# Designing a minibinder against a bS18 alanine N-acetyltransferase

A protein surface rich in carboxylates poses a chemical problem: burying a charge costs hydration, which a binder has to repay with polar partners or nonpolar contact. This site on the [ribosomal protein bS18]-alanine N-acetyltransferase from Gemmatimonadota mixed aspartates and glutamates with arginines, tyrosines and aliphatic side chains.

The target sequence: MRLAKPSDISAVHAIEQEVFADPWSTQDFRDCLASDAIFLVVESVEQVAGYVVAIDAADEGEILNLAVAPQSRRHGLGHTLVRRVLEALTGRGARAIYLEVRESNAPARRLYATHGFREVGRRQQYYRRPVEDAIVLRLDA

The starting design, a 70-residue minibinder: MSADEEERDYDRRILAYRLDRVAFRYLPDSSFDDLEELAKAFLDWAEARGIGNKDEIHRLFKELLEELAQ

In silico complex, binder last:
Amino acid sequence: MRLAKPSDISAVHAIEQEVFADPWSTQDFRDCLASDAIFLVVESVEQVAGYVVAIDAADEGEILNLAVAPQSRRHGLGHTLVRRVLEALTGRGARAIYLEVRESNAPARRLYATHGFREVGRRQQYYRRPVEDAIVLRLDA
Amino acid sequence: MSADEEERDYDRRILAYRLDRVAFRYLPDSSFDDLEELAKAFLDWAEARGIGNKDEIHRLFKELLEELAQ
């Protein structure tokens, strides 16, 4: 597992489009690379198999995006990405870490619950295409 | 202190996204548009004052929100 680099963006975006109904653009990922955001990739067989993007400010952090390529699932890569991004965020001084996830995304909600995230709120009709509530999750690190 | 002295250590769009989510915790009954506008207006205010440090902006924004929530 390593820091993302510009040459990873097309592979990251291909996974993003495959996994999410309302995907980030390639420019969104470029903006993250050009910022102080945490942007990590995990490789399998010399190919990008998953990624995570996170930010911090003061003593708080937020996971903005996390995905594993469907063909690379069931190898614990999601848990690896969460563990490593939490290490990076806490290493930057984050003590409360947040994320939002579609209400219907039971696999992601279970993944985050395994790492100690708990529901702390709901933003009704936050997501578009399709419209869906966001569940706000928090981890006290 | 000049406007250039505190060059930004953040991407504006990304920090605005973060501040919107902070605002929701204090003002959960406000509309999405109101929270987004508050976050963007606060960033405009900070930039006009030459504040380019994301940790300071975050702390100041929480102070504002605590006042607004009372």

Nothing was measured in a laboratory: all structures and outcomes came from computation. Each mutant was made from the best design so far, the incumbent, and compared with it.

## 1. F24R

Phe24, on the binder's first helix, lay against the target's Arg122 and Arg123. The predicted consequence of F24R was weaker binding, and the starting design remained the incumbent. No reliable pose emerged. An aromatic ring can rest on arginine side chains, whereas another arginine would probably be repelled.

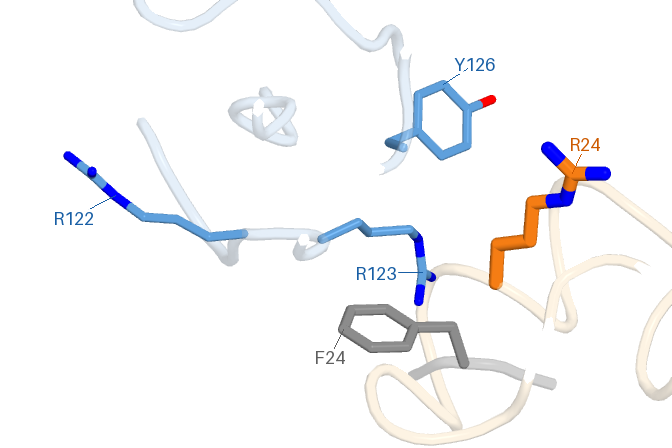
F24R beside the target's Arg122, Arg123 and Tyr126, with the old side chain gray, the new one orange and target residues blue. Only one of the repeated predictions is pictured each time, with dashes for its possible hydrogen bonds; the text counts only contacts that most of the models share.

## 2. H58M

His58, on the binder's third helix, touched the target's Ala57, Ala58 and Glu60, and hydrogen-bonded to that glutamate. Predicted binding after H58M deteriorated, so the mutation was dropped. The mutant could not be placed with confidence. Methionine has no side-chain donor, which suggested that the hydrogen bond mattered.

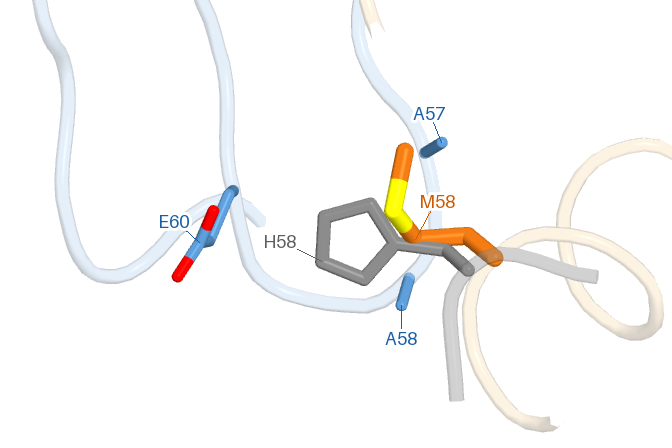
H58M with the target's Ala57, Ala58 and Glu60.

## 3. K62N

Lys62, also on the binder's third helix, formed a salt bridge with the target's Glu60. The K62N mutant showed reduced predicted binding and was discarded. Its position on the target was uncertain. Asparagine is neutral and shorter, so it probably lacked both the charge and the reach for that pairing.

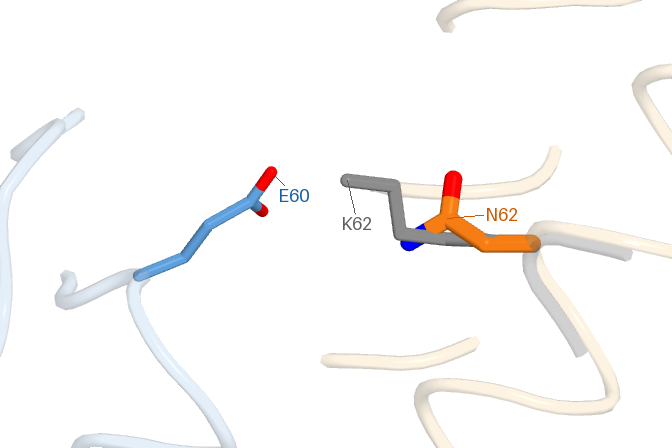
K62N laid onto the earlier design's pose, with the target's Glu60.

## 4. D55Y

Asp55, on the binder's third helix, touched the target's Ala58 and hydrogen-bonded to its backbone, while lying near the like charge of the target's Asp56. D55Y was predicted to bind far more loosely than the incumbent and was rejected. No dependable complex was found. Any relief from repulsion was presumably outweighed by forcing a bulky ring into a short side chain's backbone contact.

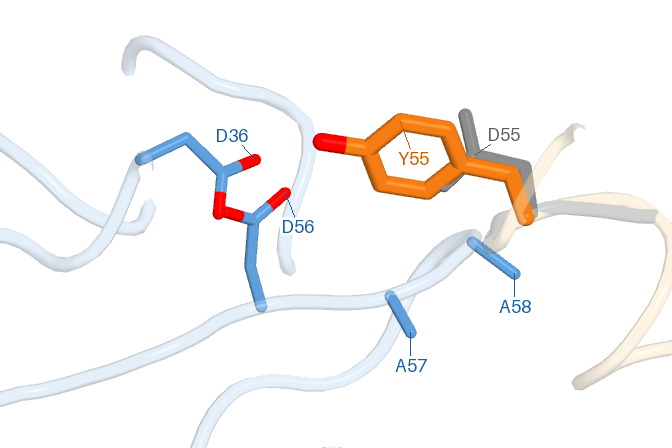
D55Y laid onto the earlier design's pose, with the target's Asp36, Asp56, Ala57 and Ala58.

## 5. H58P

H58P replaced the binder histidine that lay on the target's two alanines and bonded to its Glu60. The computed consequence was poorer binding, and the incumbent stood. The pose was again unresolved. Proline, like methionine, cannot donate that hydrogen bond, and it may also have distorted the third helix.

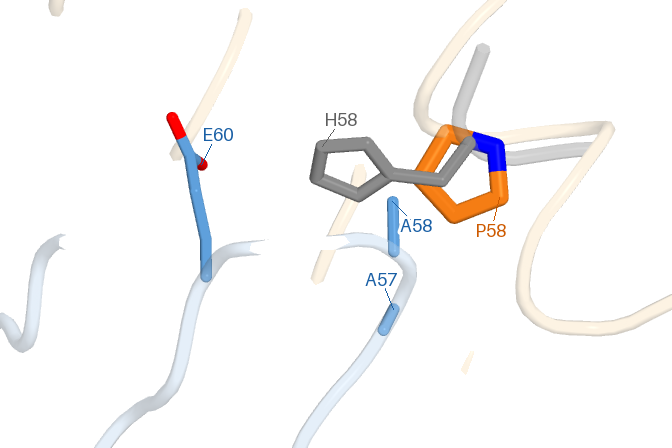
H58P with the target's Ala57, Ala58 and Glu60.

## 6. R13F

Arg13, on the binder's first helix, made salt bridges to Asp28 and Asp31 on a target helix. Modelled binding after R13F declined, and the arginine stayed. No trustworthy arrangement appeared. Phenylalanine probably left both carboxylates without their positive partner.

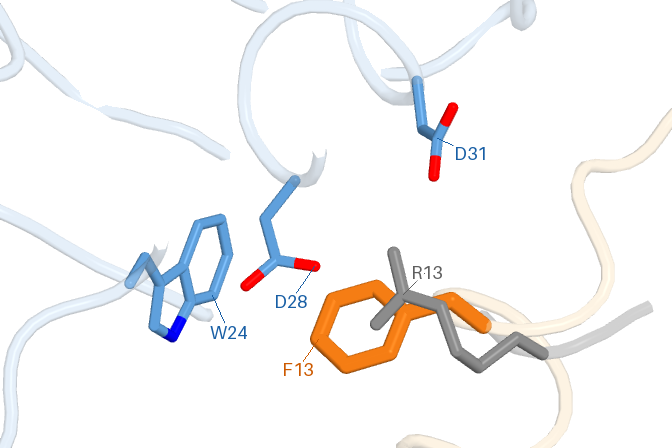
R13F with the target's Trp24, Asp28 and Asp31.

## 7. R25S

Arg25, on the binder's first helix, paired with the target's Glu60 and both touched and hydrogen-bonded to its Tyr98. The R25S mutant showed weaker predicted binding and was set aside. Its docking was too uncertain to interpret. Serine is small and uncharged, and the loss of a long cationic side chain was the likely cause.

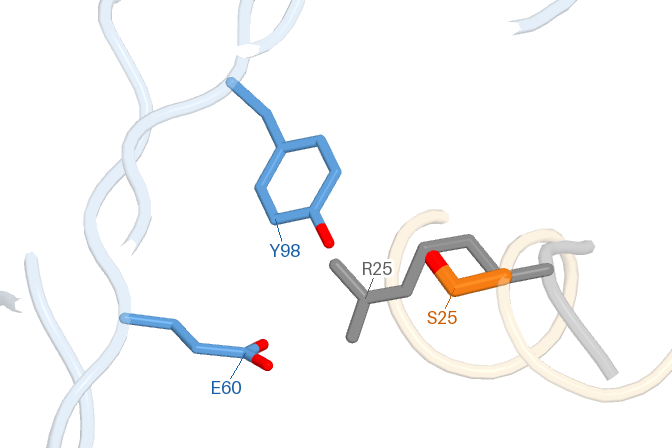
R25S with the target's Glu60 and Tyr98.

## 8. R18D

Arg18, on the binder's first helix, rested on the target's Ile55 and Glu62 and made salt bridges to its Glu60 and Glu62. R18D was predicted to be roughly on par with the incumbent, which was retained.

Asp18 still touched Ile55 but brought a like charge near Glu62. Meanwhile the binder's Arg25 gained a salt bridge to that glutamate, and its Lys62 settled against the target's Glu60. These neighbors may have compensated, or Arg18's charge may have contributed little overall.

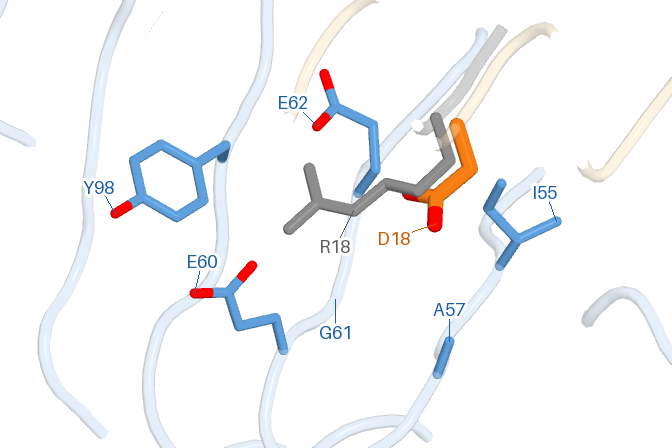
R18D with the target's Ile55, Ala57, Glu60, Gly61, Glu62 and Tyr98.

## 9. H58F

H58F exchanged the binder's imidazole, which contacted the target's Ala57, Ala58 and Glu60, for a phenyl ring. The predicted effect was a loss of binding strength, so His58 stayed. No well-defined pose resulted. A ring alone seemed insufficient: all three replacements lacked a donor for Glu60.

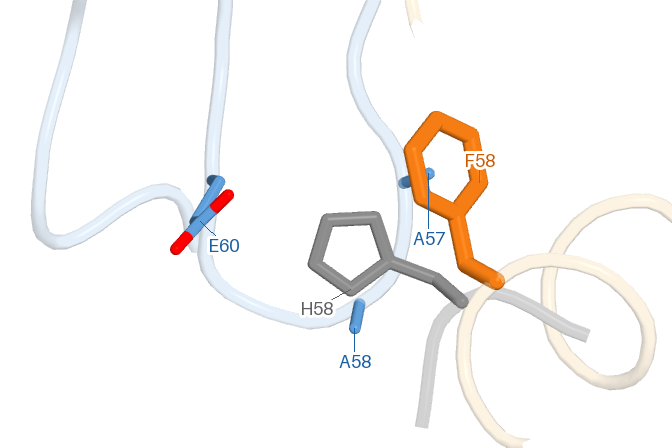
H58F with the target's Ala57, Ala58 and Glu60.

## 10. D55E

D55E added one methylene to the binder aspartate that bonded to the backbone of the target's Ala58. Predicted binding after this mutation deteriorated, and it was not kept. The mutant's placement was unreliable. Since the charge was preserved, this result and D55Y together suggested a need for aspartate's short reach.

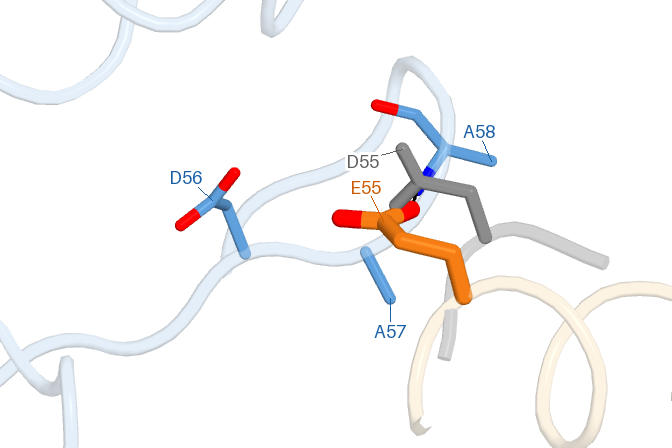
D55E with the target's Asp56, Ala57 and Ala58.

## 11. F24S

F24S removed the binder ring that lay on the target's Arg122 and Arg123. The mutant showed reduced computed binding and was discarded. It had no convincing pose. Serine adds no positive charge, so repulsion could not explain both results at this position; lost aromatic packing could.

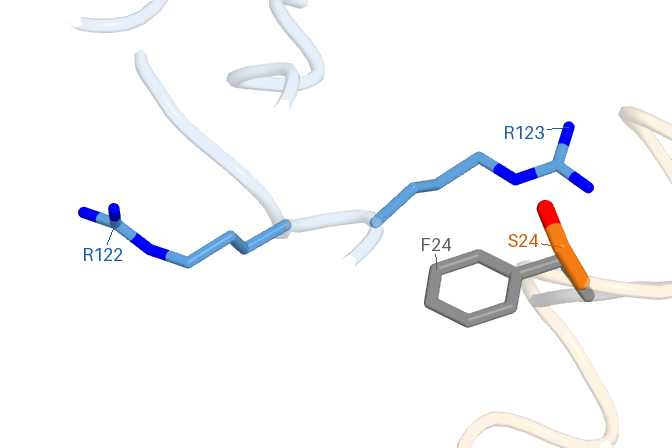
F24S with the target's Arg122 and Arg123.

## 12. D20W

Asp20, on the binder's first helix, formed a salt bridge with the target's Arg123. D20W was predicted to bind more loosely than the incumbent and was rejected. The complex could not be modelled with confidence. Tryptophan can stack on arginine, but here it probably could not replace the ion pair, or was too large.

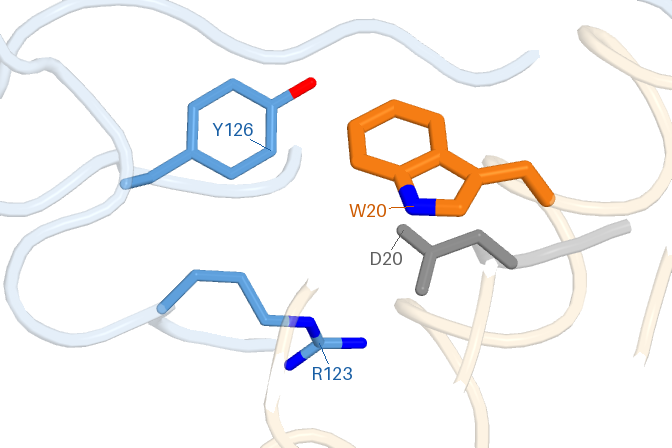
D20W with the target's Arg123 and Tyr126.

## 13. R18F

R18F replaced the binder arginine that touched the target's Ile55 and paired with its Glu60 and Glu62. The predicted consequence was much stronger binding, and this mutant became the incumbent.

Phe18 spread across the target's strand residues Ile55, Asp56, Ala57, Glu60, Gly61 and Glu62. The binder's Lys54 gained contact with Ala57, and its Arg21 no longer lay close to the target's Arg123. Despite its acidic residues, this patch apparently rewarded a flat nonpolar group covering backbone and side-chain carbons. That also fitted R18D, in which reversing the charge had made little difference.

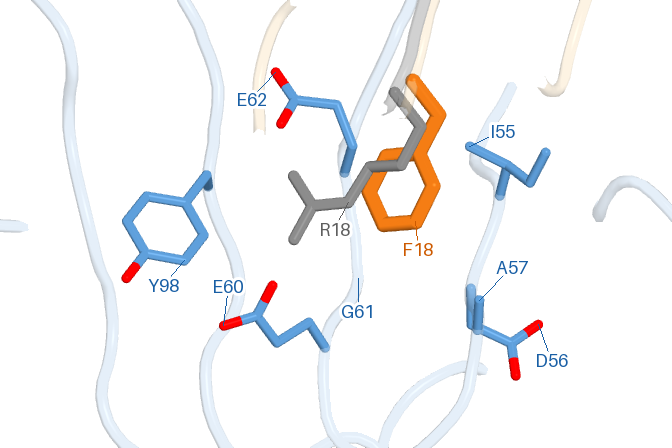
R18F with the target's Ile55, Asp56, Ala57, Glu60, Gly61, Glu62 and Tyr98.

## 14. F32D

In the incumbent, Phe32 on the binder's second helix touched the target's Arg123 and Tyr126. Predicted binding after F32D improved, and the mutation was carried forward with R18F.

Asp32 gave up that packing for a salt bridge to Arg123, which probably suited this spot better. There were apparent costs: the binder's Asp9 and Arg21 came near like charges, the target's Asp36 and Arg123 respectively, and its Lys54 lost contact with Ala57.

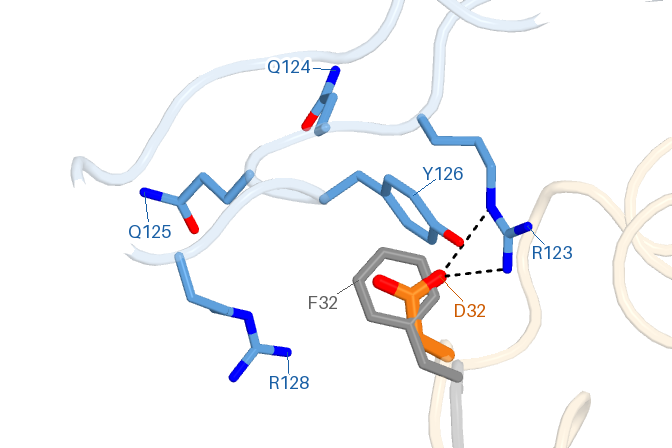
F32D with the target's Arg123, Gln124, Gln125, Tyr126 and Arg128.

## 15. R21K

Arg21, on the binder's first helix, touched the target's Glu62, paired with its Glu100 and hydrogen-bonded to its Tyr126, but lay close to its Arg123. The R21K mutant showed improved predicted binding and became the incumbent, now with three mutations.

Lys21 kept the favorable contacts, added one with the target's Leu64 and was no longer close to Arg123. Its more compact charged group probably served Glu100 with less repulsion.

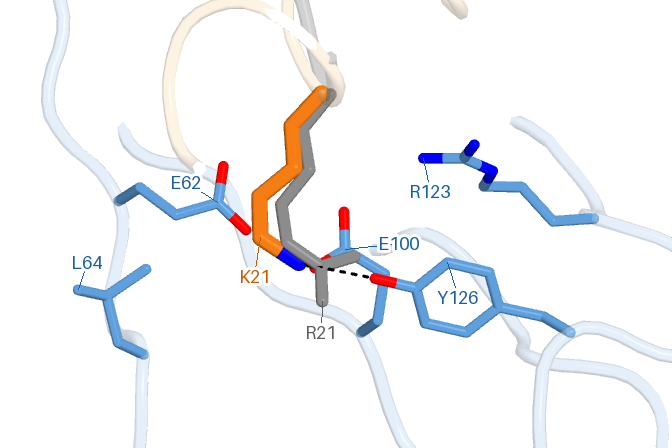
R21K with the target's Glu62, Leu64, Glu100, Arg123 and Tyr126.

## 16. R25L

The binder's Arg25 now bridged the target's Glu60 and Glu62 while resting on its Tyr98. R25L was predicted to be a looser binder than the incumbent and was dropped.

Leu25 kept the tyrosine contact but neither salt bridge. The binder's Phe18 picked up contacts with the target's Asp56 and Gly61, while its Lys21 lost Leu64 and approached Arg123. As with R25S, the missing positive charge seemed the likeliest cause.

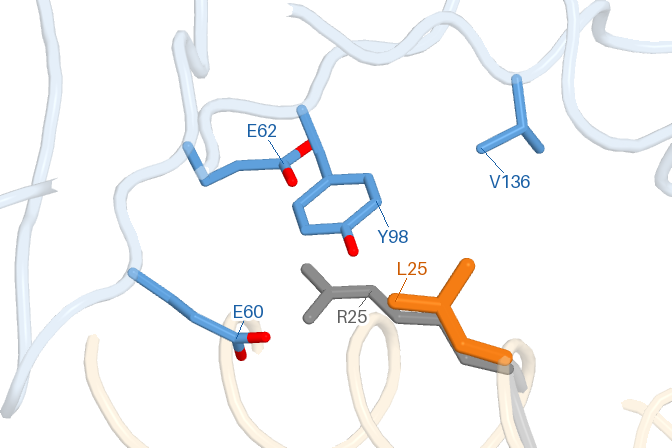
R25L with the target's Glu60, Glu62, Tyr98 and Val136.

## 17. A3P

Ala3, in the binder's N-terminal loop, had no lasting contact with the target. With A3P, predicted binding held about level, and the incumbent stood. Pro3 made no consistent contact either, so the interface presumably felt little of the change.

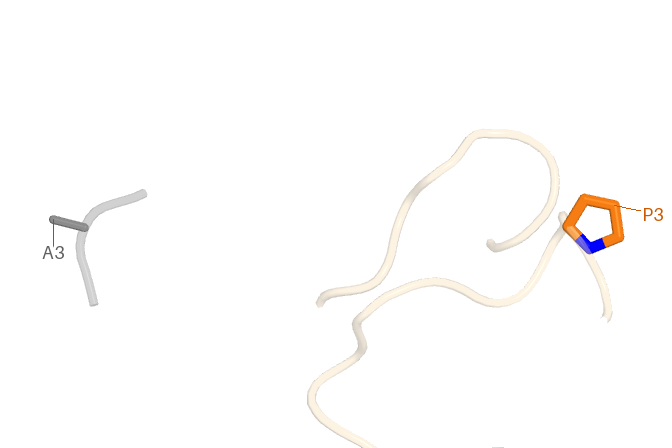
A3P, with the old binder laid onto the new pose and no target residue close enough to draw.

## 18. S2P

Ser2, in the same binder loop, also lacked a stable target contact. Predicted binding after S2P remained comparable, and the mutation was not adopted. Pro2 likewise formed no persistent contact, consistent with a terminus that contributed little.

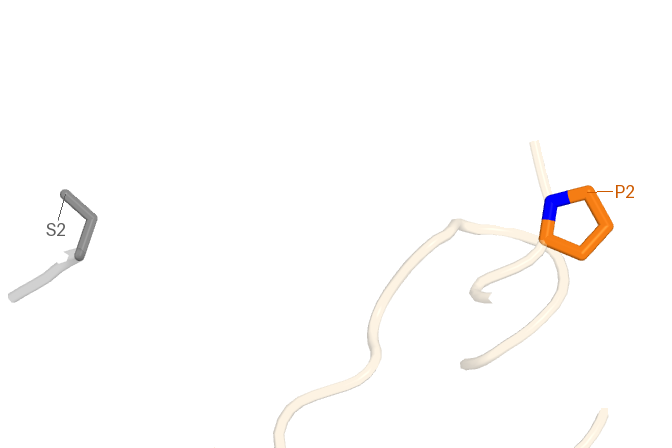
S2P, with the old binder laid onto the new pose and no target residue near enough to show.

## What the target wanted from a binder

The best design carried R18F, R21K and F32D. Its interface was modelled with confidence, and its predicted binding was far better than that of the starting design.

The final sequence: MSADEEERDYDRRILAYFLDKVAFRYLPDSSDDDLEELAKAFLDWAEARGIGNKDEIHRLFKELLEELAQ

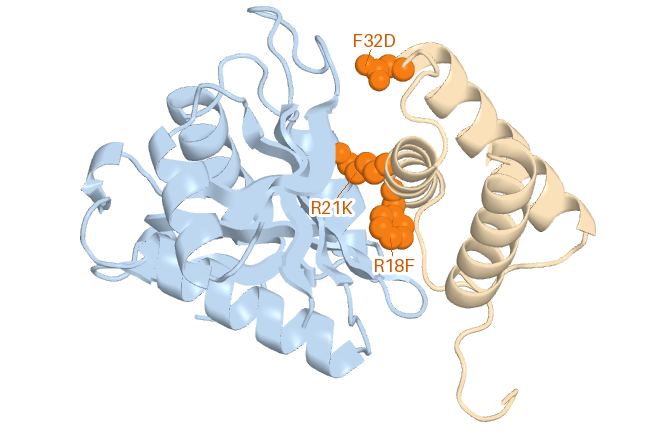
The whole final complex, with the target pale blue, the binder pale orange and the side chains that differ from the start as orange spheres.

The predictions favored aromatic rings at two positions on the binder's first helix: Phe18 over the target's Ile55, Ala57, Glu60 and Glu62, and Phe24 against its Arg122, Arg123 and Val136.

Around these, they favored matched charges. The binder's Arg13 met the target's Asp28 and Asp31, Lys21 met Glu100, Arg25 met Glu60 and Glu62, and Lys62 met Glu60. The target's Arg123 drew two binder carboxylates, Asp20 and Asp32. On the binder's third helix, short Asp55 suited the backbone of the target's Ala58, and His58 suited its Glu60. The binder's Ile14, Tyr17 and Lys54 also made contact but went untested.

The predictions disfavored removing the charge at binder positions 13, 20, 25 or 62, losing the ring at 24, lengthening the side chain at 55, or placing a nonpolar residue at 58. They also argued against keeping every salt bridge on principle, since the largest computed gain came from trading Arg18's ion pairs for broad aromatic contact.